Scientist: The target is a DUF736 family protein: MSQIGSFTLSNDGTYTGTIKTLAIDAKARLVPSDPAATSDKAPDLRVIVSGVEIGAAWRRTSKEDRTYHSAKLDDPSFSAPIYANLFEGDDGKYALIWSR

The starting binder is a nanobody: QVQLVESGGGSVQAGGSLRLSCAASGSTLSDGIVGWFRQAPGKEREGVAALISSVNFRYYADSVKGRFTVSLDNAKNTVYLQMNSLKPEDTALYYCAAGRSMEGSPLDAEEYSYWGQGTQVTVSA

In silico complex, binder last:
């Protein structure tokens, strides 16, 4: 398991931070989706890097009724999608955790 | 092969503190995830705290956040749960668990392959 991102949450619901792997080292924003979205399957967040949407995230609820986000990063430059979870840490910051 | 042994349970009055220990043998806890779970009589087992060891990331159930702290002593291969400001609703059998990977939440029991026998914590009003 690796942490591939670190984010802070703003009052408007936007997460701002970085995504860092061997292939990616970029500032990123996780931006709330348009509230007019009509599908239950629509993502709750969009992942924006350099003005380009490279992924999305969906809110999940654990058995302890605590929320987190499941993220999918998928850009034409990737050989396969990257899946990771966004968790709130004990310091109020958010970690994007990748596991194989 | 992997064995987890909890200790440190007992009885305490509300507002008190306890520290649980979980000593591991047969595997290094620094390589995966370690979690604390609890089960009160008549209730389902629930995740309490977890440590993603490789990145030193701690994750807590909302009911214990700010009161409980999970930590790892690598030299002793032992994970701890420091429980402060205990409430009667914290009364339960507490389990240590270990796993190597995680697909969902670190508080979901399905993520864990190895389990201890549990240690009882009783909090009196």
């Amino acid at each position: 398991m690796s942490q591939i991102g670190s984010f802070t949450l703003s009052n408007d619901g936007t997460y701002t931070g970085t995504i860092k792997t061997l292939a990616i080292d970029a500032k990123a924003r996780l931006v709330p989706s348009d509230p007019a979205a009509t599908s239950d399957k629509a993502p709750d967040l969009r992942v924006i890097v350099s003005g380009v949407e490279i992924g999305a995230a969906w809110r999940r609820t654990s058995k302890e009724d605590r929320t987190y986000h499941s993220a999918k990063l998928d850009d034409p430059s990737f050989s396969a999608p990257i899946y990771a979870n966004l968790f709130e840490g004990d310091d109020g910051k958010y970690a994007l955790i990748w596991s194989r | 092969q992997v064995q987890l042994v909890e200790s440190g349970g007992g009885s305490v009055q509300a507002g008190g503190s306890l520290r649980l220990s979980c000593a591991a043998s047969g595997s290094t806890l620094s390589d995966g995830i370690v979690g604390w779970f609890r089960q009160a009589p008549g209730k389902e087992r629930e995740g309490v705290a977890a440590l993603i060891s490789s990145v030193n990331f701690r994750y807590y159930a909302d009911s214990v956040k700010g009161r409980f702290t999970v930590s790892l002593d690598n030299a002793k291969n032992t994970v701890y749960l420091q429980m402060n400001s205990l409430k009667p609703e914290d009364t339960a059998l507490y389990y240590c668990a270990a796993g190597r990977s995680m697909e969902g939440s670190p508080l979901d029991a399905e993520e864990y392959s190895y389990w201890g026998q549990g240690t009882q914590v009783t909090v009196s009003a």

Numbering each chain sequentially, how does the nanobody sit?

Colleague: Its CDR2 lies along the target's strands, with Phe57 against target Phe87, Glu88, Gly89 and Ala95. CDR3 stretches from the target's Met1, across Phe87, to the loop holding Lys63 and Glu64. All structures and outcomes here are computed predictions and may not reflect real binding.

Scientist: Say we engineer F57Y+E103K+L107E into the binder. Gain, loss, or no real change?

Colleague: A predicted loss. Originally, Phe57 covers the target's strand, Glu103 makes a backbone hydrogen bond to target Asn85, and Leu107 touches target Glu64. The variant has no reliable placement, so no mutation can be singled out.

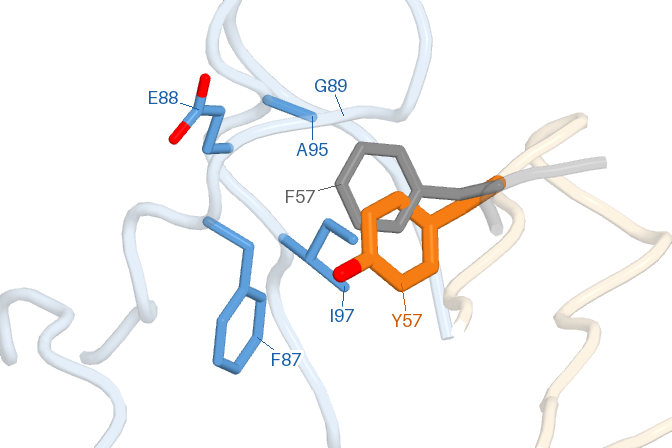
F57Y beside target Phe87, Glu88, Gly89 and Ala95, with the old side chain gray, the new one orange and target residues blue. In every panel, a dashed line is a polar contact in that particular model; the description keeps to bonds found in a majority of the models.

Scientist: Give me a call on F57R alone: keep, cut, or indifferent?

Colleague: Cut; predicted binding worsens, and the docking becomes uncertain. The surface around target Phe87 and Gly89 probably suits a flat aromatic ring better than a flexible, charged chain.

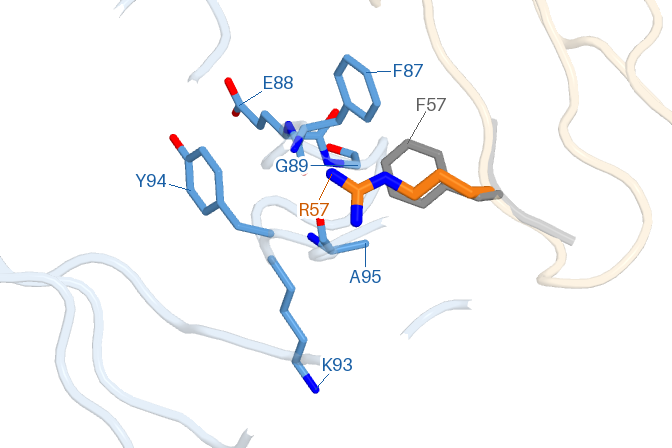
F57R overlaid on the earlier pose, near target Phe87, Glu88, Gly89 and Ala95.

Scientist: Is S101N expected to enhance or reduce affinity?

Colleague: Expected to do neither. Serine and asparagine both only graze target Met1 and Ser99, so we stay with the starting design.

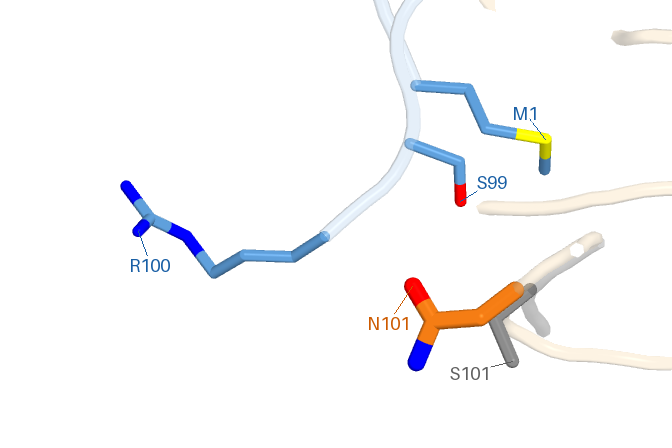
S101N near target Met1, Ser99 and Arg100.

Scientist: Does G32S+R58H+Y59L bind less well than the working design?

Colleague: Yes, less well in the prediction, with no settled pose. Gly32 only brushes target Met1, but Arg58 forms a salt bridge with target Asp90, and Tyr59 rests against target Arg66 and Phe87. Replacing either could be costly.

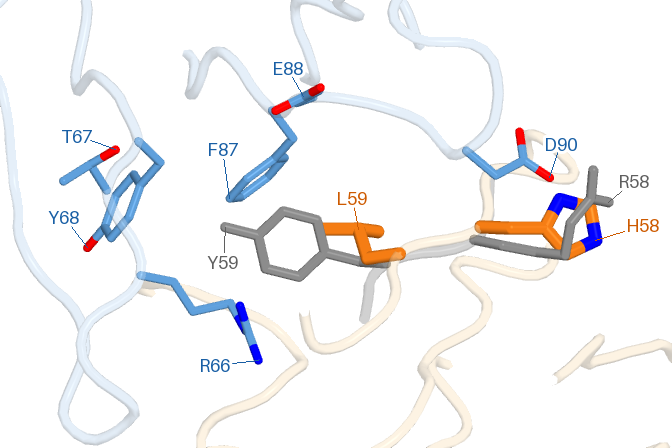
Y59L and R58H near target Arg66, Phe87 and Asp90.

Scientist: Suppose we introduce V55I+L107E. Gain, loss, or no change?

Colleague: A computed loss. Val55 touches target Ser2 and Gln3, and Leu107 touches target Glu64. The variant can't be placed reliably, so the cause stays open.

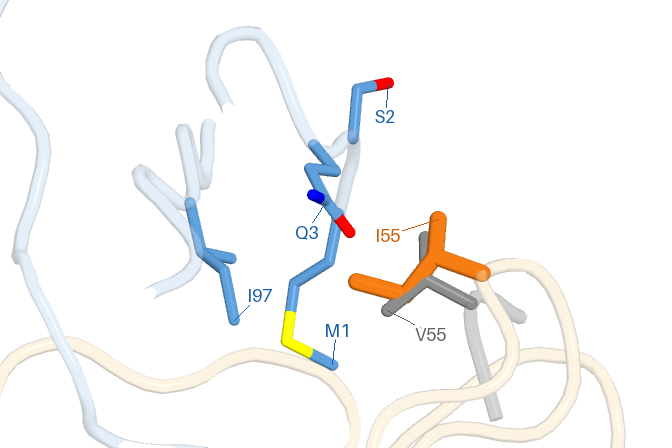
V55I beside target Met1, Ser2, Gln3 and Ile97.

Scientist: Keep, cut, or indifferent on I52L?

Colleague: Indifferent; predicted binding is flat. Leucine meets target Met1 and Ile97 just as isoleucine does, while the binder's Val55 gains contact with that methionine and its Met102 loses it. Either greasy side chain seems to fit, and Ile52 stays.

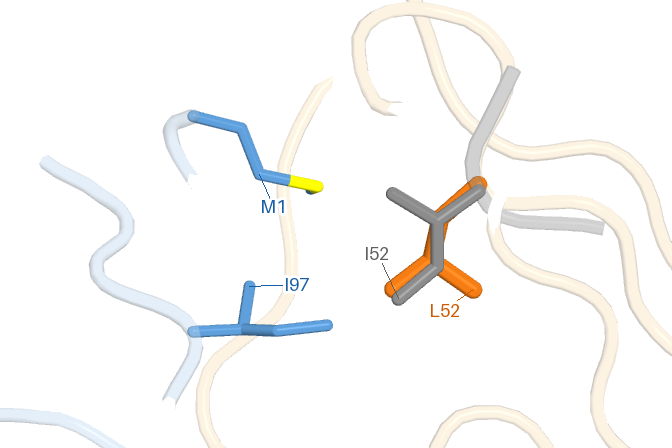
I52L beside target Met1 and Ile97.

Scientist: Should we expect V55I+S101N+S105A to raise or lower affinity?

Colleague: It's expected to raise it greatly, and this becomes the working design. Ile55 keeps valine's contacts and also reaches target Ile97. Ala105 retains target Tyr68 and adds Phe87, while Asn101 remains peripheral. The binder's Phe57 also reaches target Ile97, though Ile52 leaves it, Ser54 loses its hydrogen bond to target Met1, and Arg58 trades its salt bridge with target Asp90 for a backbone hydrogen bond. Better nonpolar packing may explain the gain, but no single mutation can take the credit.

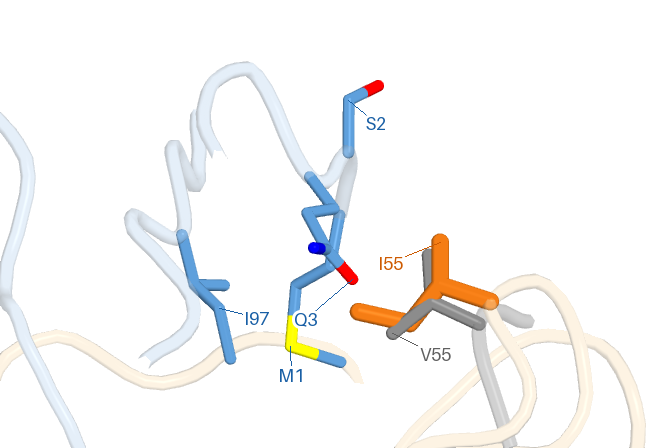
V55I with target Met1, Ser2, Gln3 and Ile97.

Scientist: Does Y59R+D108G bind less well than that?

Colleague: Yes, far less well by prediction, with no dependable pose. Tyr59 lies against target Arg66, where another arginine could be repelled. Asp108 hydrogen-bonds to the backbone of target Lys63, and glycine might loosen that part of CDR3.

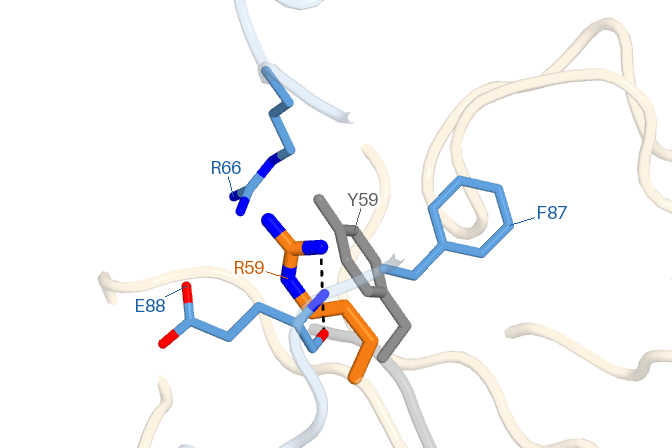
Y59R near target Arg66, Phe87 and Glu88.

Scientist: Say we put in R58T+L107E+D108T. Gain, loss, or neither?

Colleague: A large predicted loss. Leu107 now only skims target Glu64, while Arg58 holds target Asp90 and Asp108 holds target Lys63. Disturbing both regions together may be too much, but the pose is too uncertain to tell.

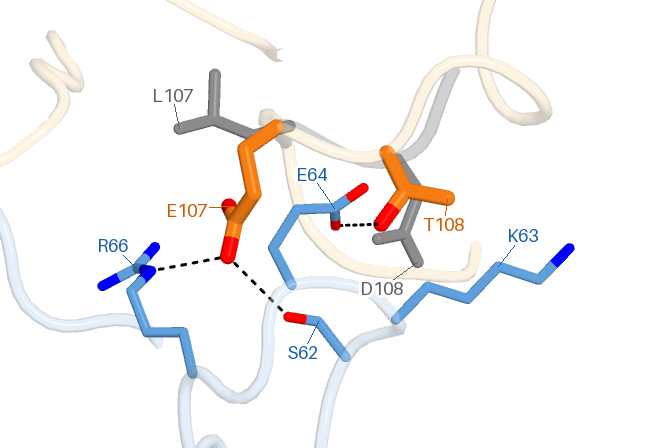
L107E and D108T near target Ser62, Lys63, Glu64 and Arg66.

Scientist: Your call on I52L+G104T+E110R?

Colleague: Cut; modelled binding worsens sharply, and the placement is unreliable. I52L alone was neutral earlier, so I suspect the others. Gly104 sits near target Tyr68, Asn85 and Phe87, where threonine may not fit. Arginine at 110 swaps a salt bridge with target Lys63 for likely repulsion.

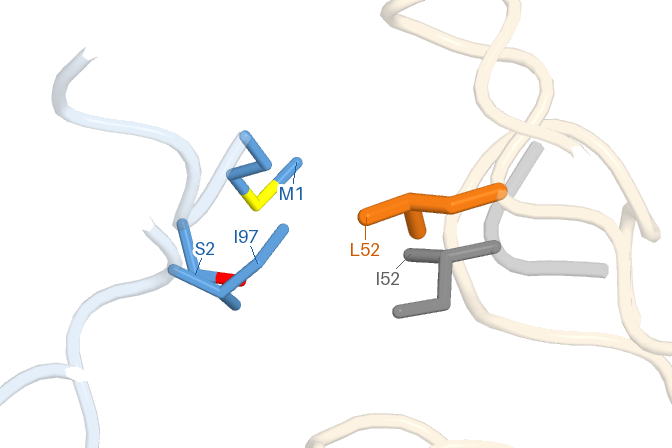
I52L near target Met1, Ser2 and Ile97.

Scientist: Is I33V+S54V+D108W likely to enhance or reduce affinity?

Colleague: Expected to reduce it greatly, leaving no clear docking. Ile33 touches target Met1, with Ser54 at its fringe, and Asp108 fits against target Lys63. Shortening the isoleucine or forcing tryptophan against that loop could each hurt.

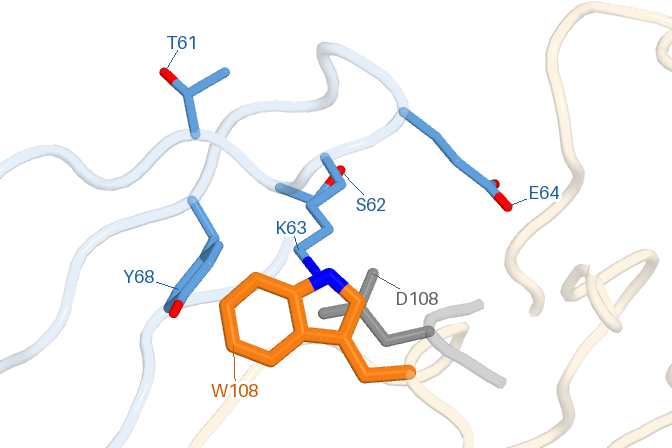
D108W near target Ser62, Lys63, Glu64 and Tyr68.

Scientist: Does S54Y+G104V+D108R bind less well than the working design?

Colleague: Yes, it's predicted to be much weaker, without a trustworthy pose. Ser54 and Gly104 are small residues close to the target, so added bulk may crowd it. Arg108 would also put a positive charge beside target Lys63.

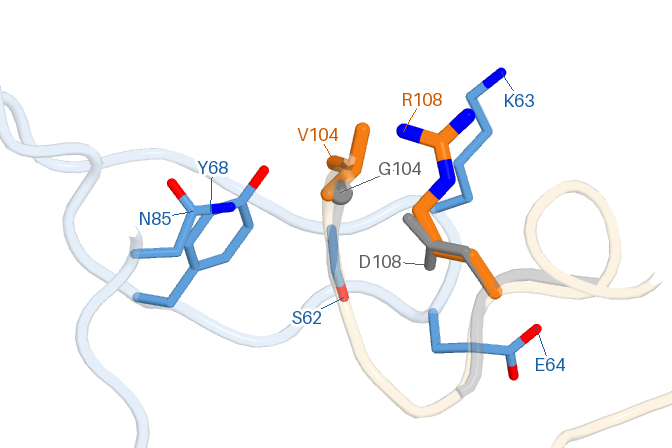
G104V and D108R overlaid on the earlier pose, near target Lys63, Tyr68 and Asn85.

Scientist: And if we engineer R58K+E103L+D108Q? Gain, loss, or no change?

Colleague: A predicted loss. Lys58 still touches target Asp90 but lacks arginine's backbone hydrogen bond to it. Leu103 keeps the backbone bond to target Asn85, and Gln108 keeps the one to target Lys63. The lost bond or the missing charge at 108 may matter, though the contacts don't settle it.

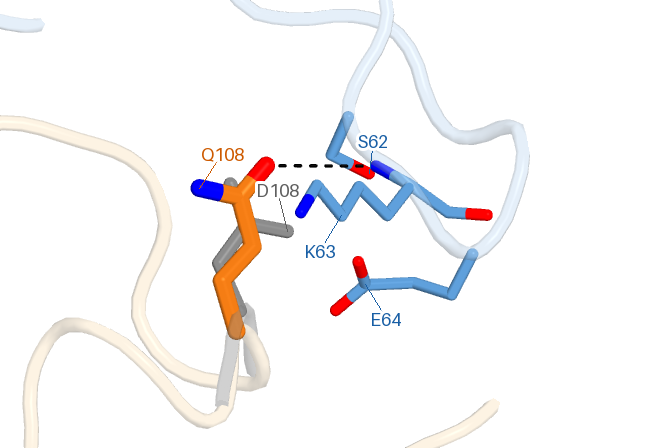
D108Q beside target Ser62, Lys63 and Glu64.

Scientist: Keep, cut, or indifferent on E103K+L107E?

Colleague: Keep; predicted binding improves, making this the working design. Where leucine only skimmed target Glu64, Glu107 hydrogen-bonds to target Ser62 and forms a salt bridge with Arg66, although the binder's Tyr60 loses its backbone bond to that arginine. Lys103 retains the bond to target Asn85 and adds one to the backbone of target Arg100. Either could drive the gain. Both appeared in losing combinations, so context evidently matters.

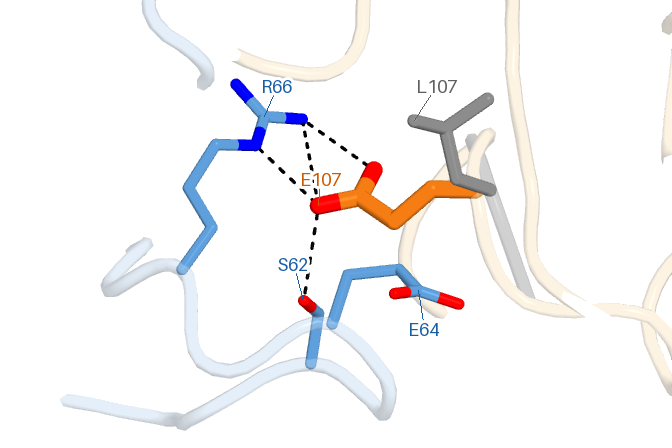
L107E beside target Ser62, Glu64 and Arg66.

Scientist: Is F57Y expected to enhance or reduce affinity now?

Colleague: Expected to enhance it, so it joins the working design. The ring keeps most of its contacts, and tyrosine adds hydrogen bonds to target Arg66 and the backbone of target Glu88. These apparently outweigh the binder's Arg58 and Tyr60 letting go of target Asp90. We now carry the whole trio that lost at the outset, this time alongside V55I+S101N+S105A.

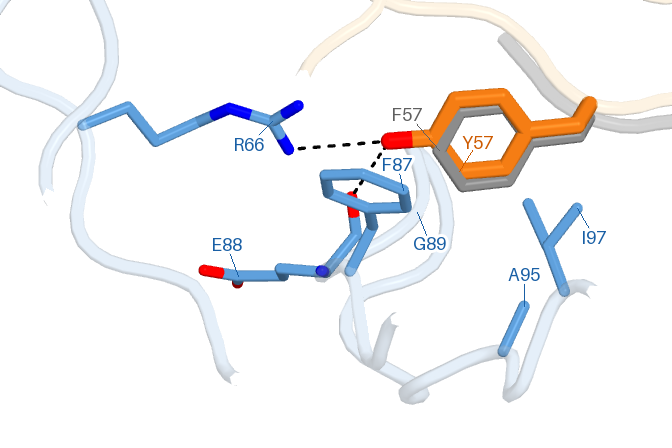
F57Y among target Arg66, Phe87, Glu88, Gly89 and Ile97.

Scientist: Does I33V+Y59D bind less well than that design?

Colleague: Yes, far less well as computed, with no convincing pose. Valine may weaken Ile33's contact with target Met1. Aspartate might look complementary to target Arg66, but it removes the ring resting there and puts more negative charge near target Glu64.

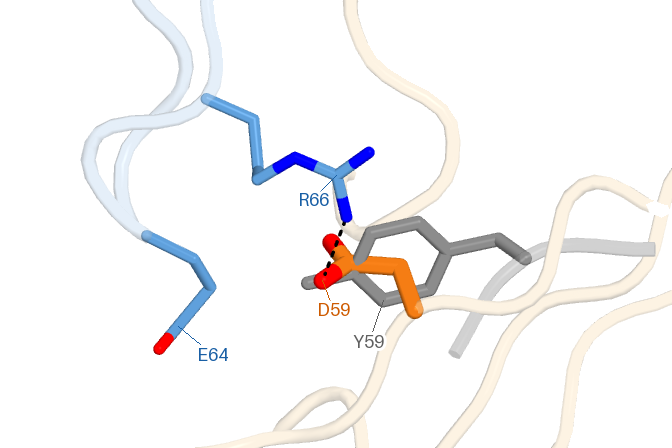
Y59D near target Glu64 and Arg66.

Scientist: Say we revert with I55V. Gain, loss, or no real change?

Colleague: No real change is predicted, so Ile55 stays. Valine keeps target Ser2 and Gln3 but loses Ile97, while the binder's Ser54 regains its hydrogen bond to the backbone of target Met1. The extra methyl group seems dispensable here, which hints that S105A, perhaps with S101N, mattered in the earlier large gain.

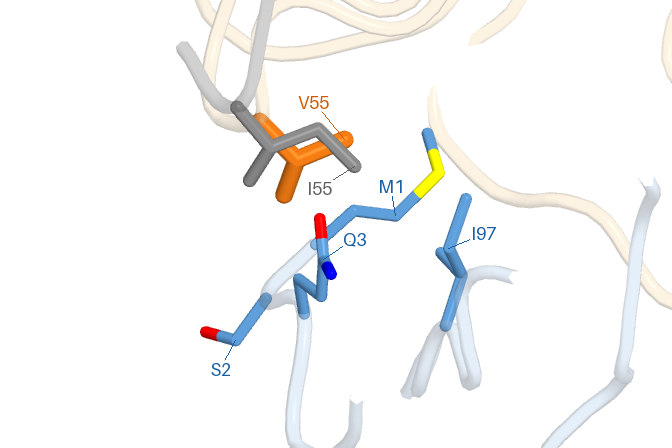
I55V beside target Met1, Ser2, Gln3 and Ile97.

Scientist: Which design comes out best overall?

Colleague: The one carrying V55I+F57Y+S101N+E103K+S105A+L107E, which has a confidently modelled interface and is predicted to bind far better than the start: QVQLVESGGGSVQAGGSLRLSCAASGSTLSDGIVGWFRQAPGKEREGVAALISSINYRYYADSVKGRFTVSLDNAKNTVYLQMNSLKPEDTALYYCAAGRNMKGAPEDAEEYSYWGQGTQVTVSA

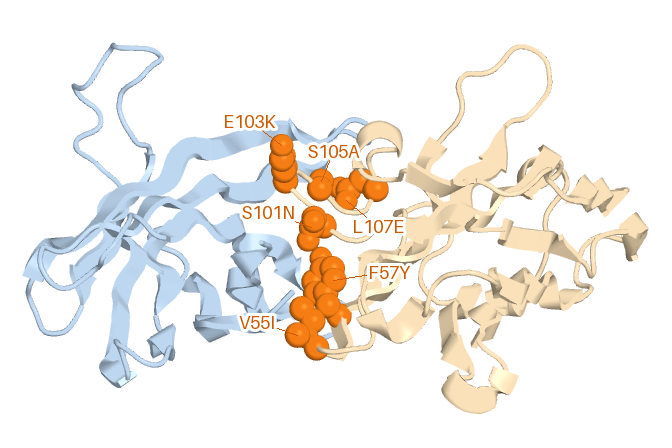
The final complex, with the target pale blue, the binder pale orange and side chains that differ from the start as orange spheres.

Scientist: So what does this target want from a binder?

Colleague: The predictions favor nonpolar cover for its Met1, Phe87 and Ile97, supplied by the binder's Ile33, Ile52, Met102, Ala105 and Pro106, with isoleucine or valine at 55. Binder position 57 wants an aromatic ring, preferably tyrosine in the final setting. The target's Ser62, Lys63 and Arg66 pair well with acidic residues at binder positions 107, 108 and 110, although Glu107 appears in gains only once Asn101 and Ala105 are present. Tyr59 is best kept against target Arg66, and Lys103 and Gly104 hold target Asn85 through their backbones.

Avoid arginine at 57. More tentatively, since these were only changed in combination, avoid bulk at 54 and 104, shortening Ile33, replacing Tyr59 or Asp108, and positive charge facing the target's Lys63.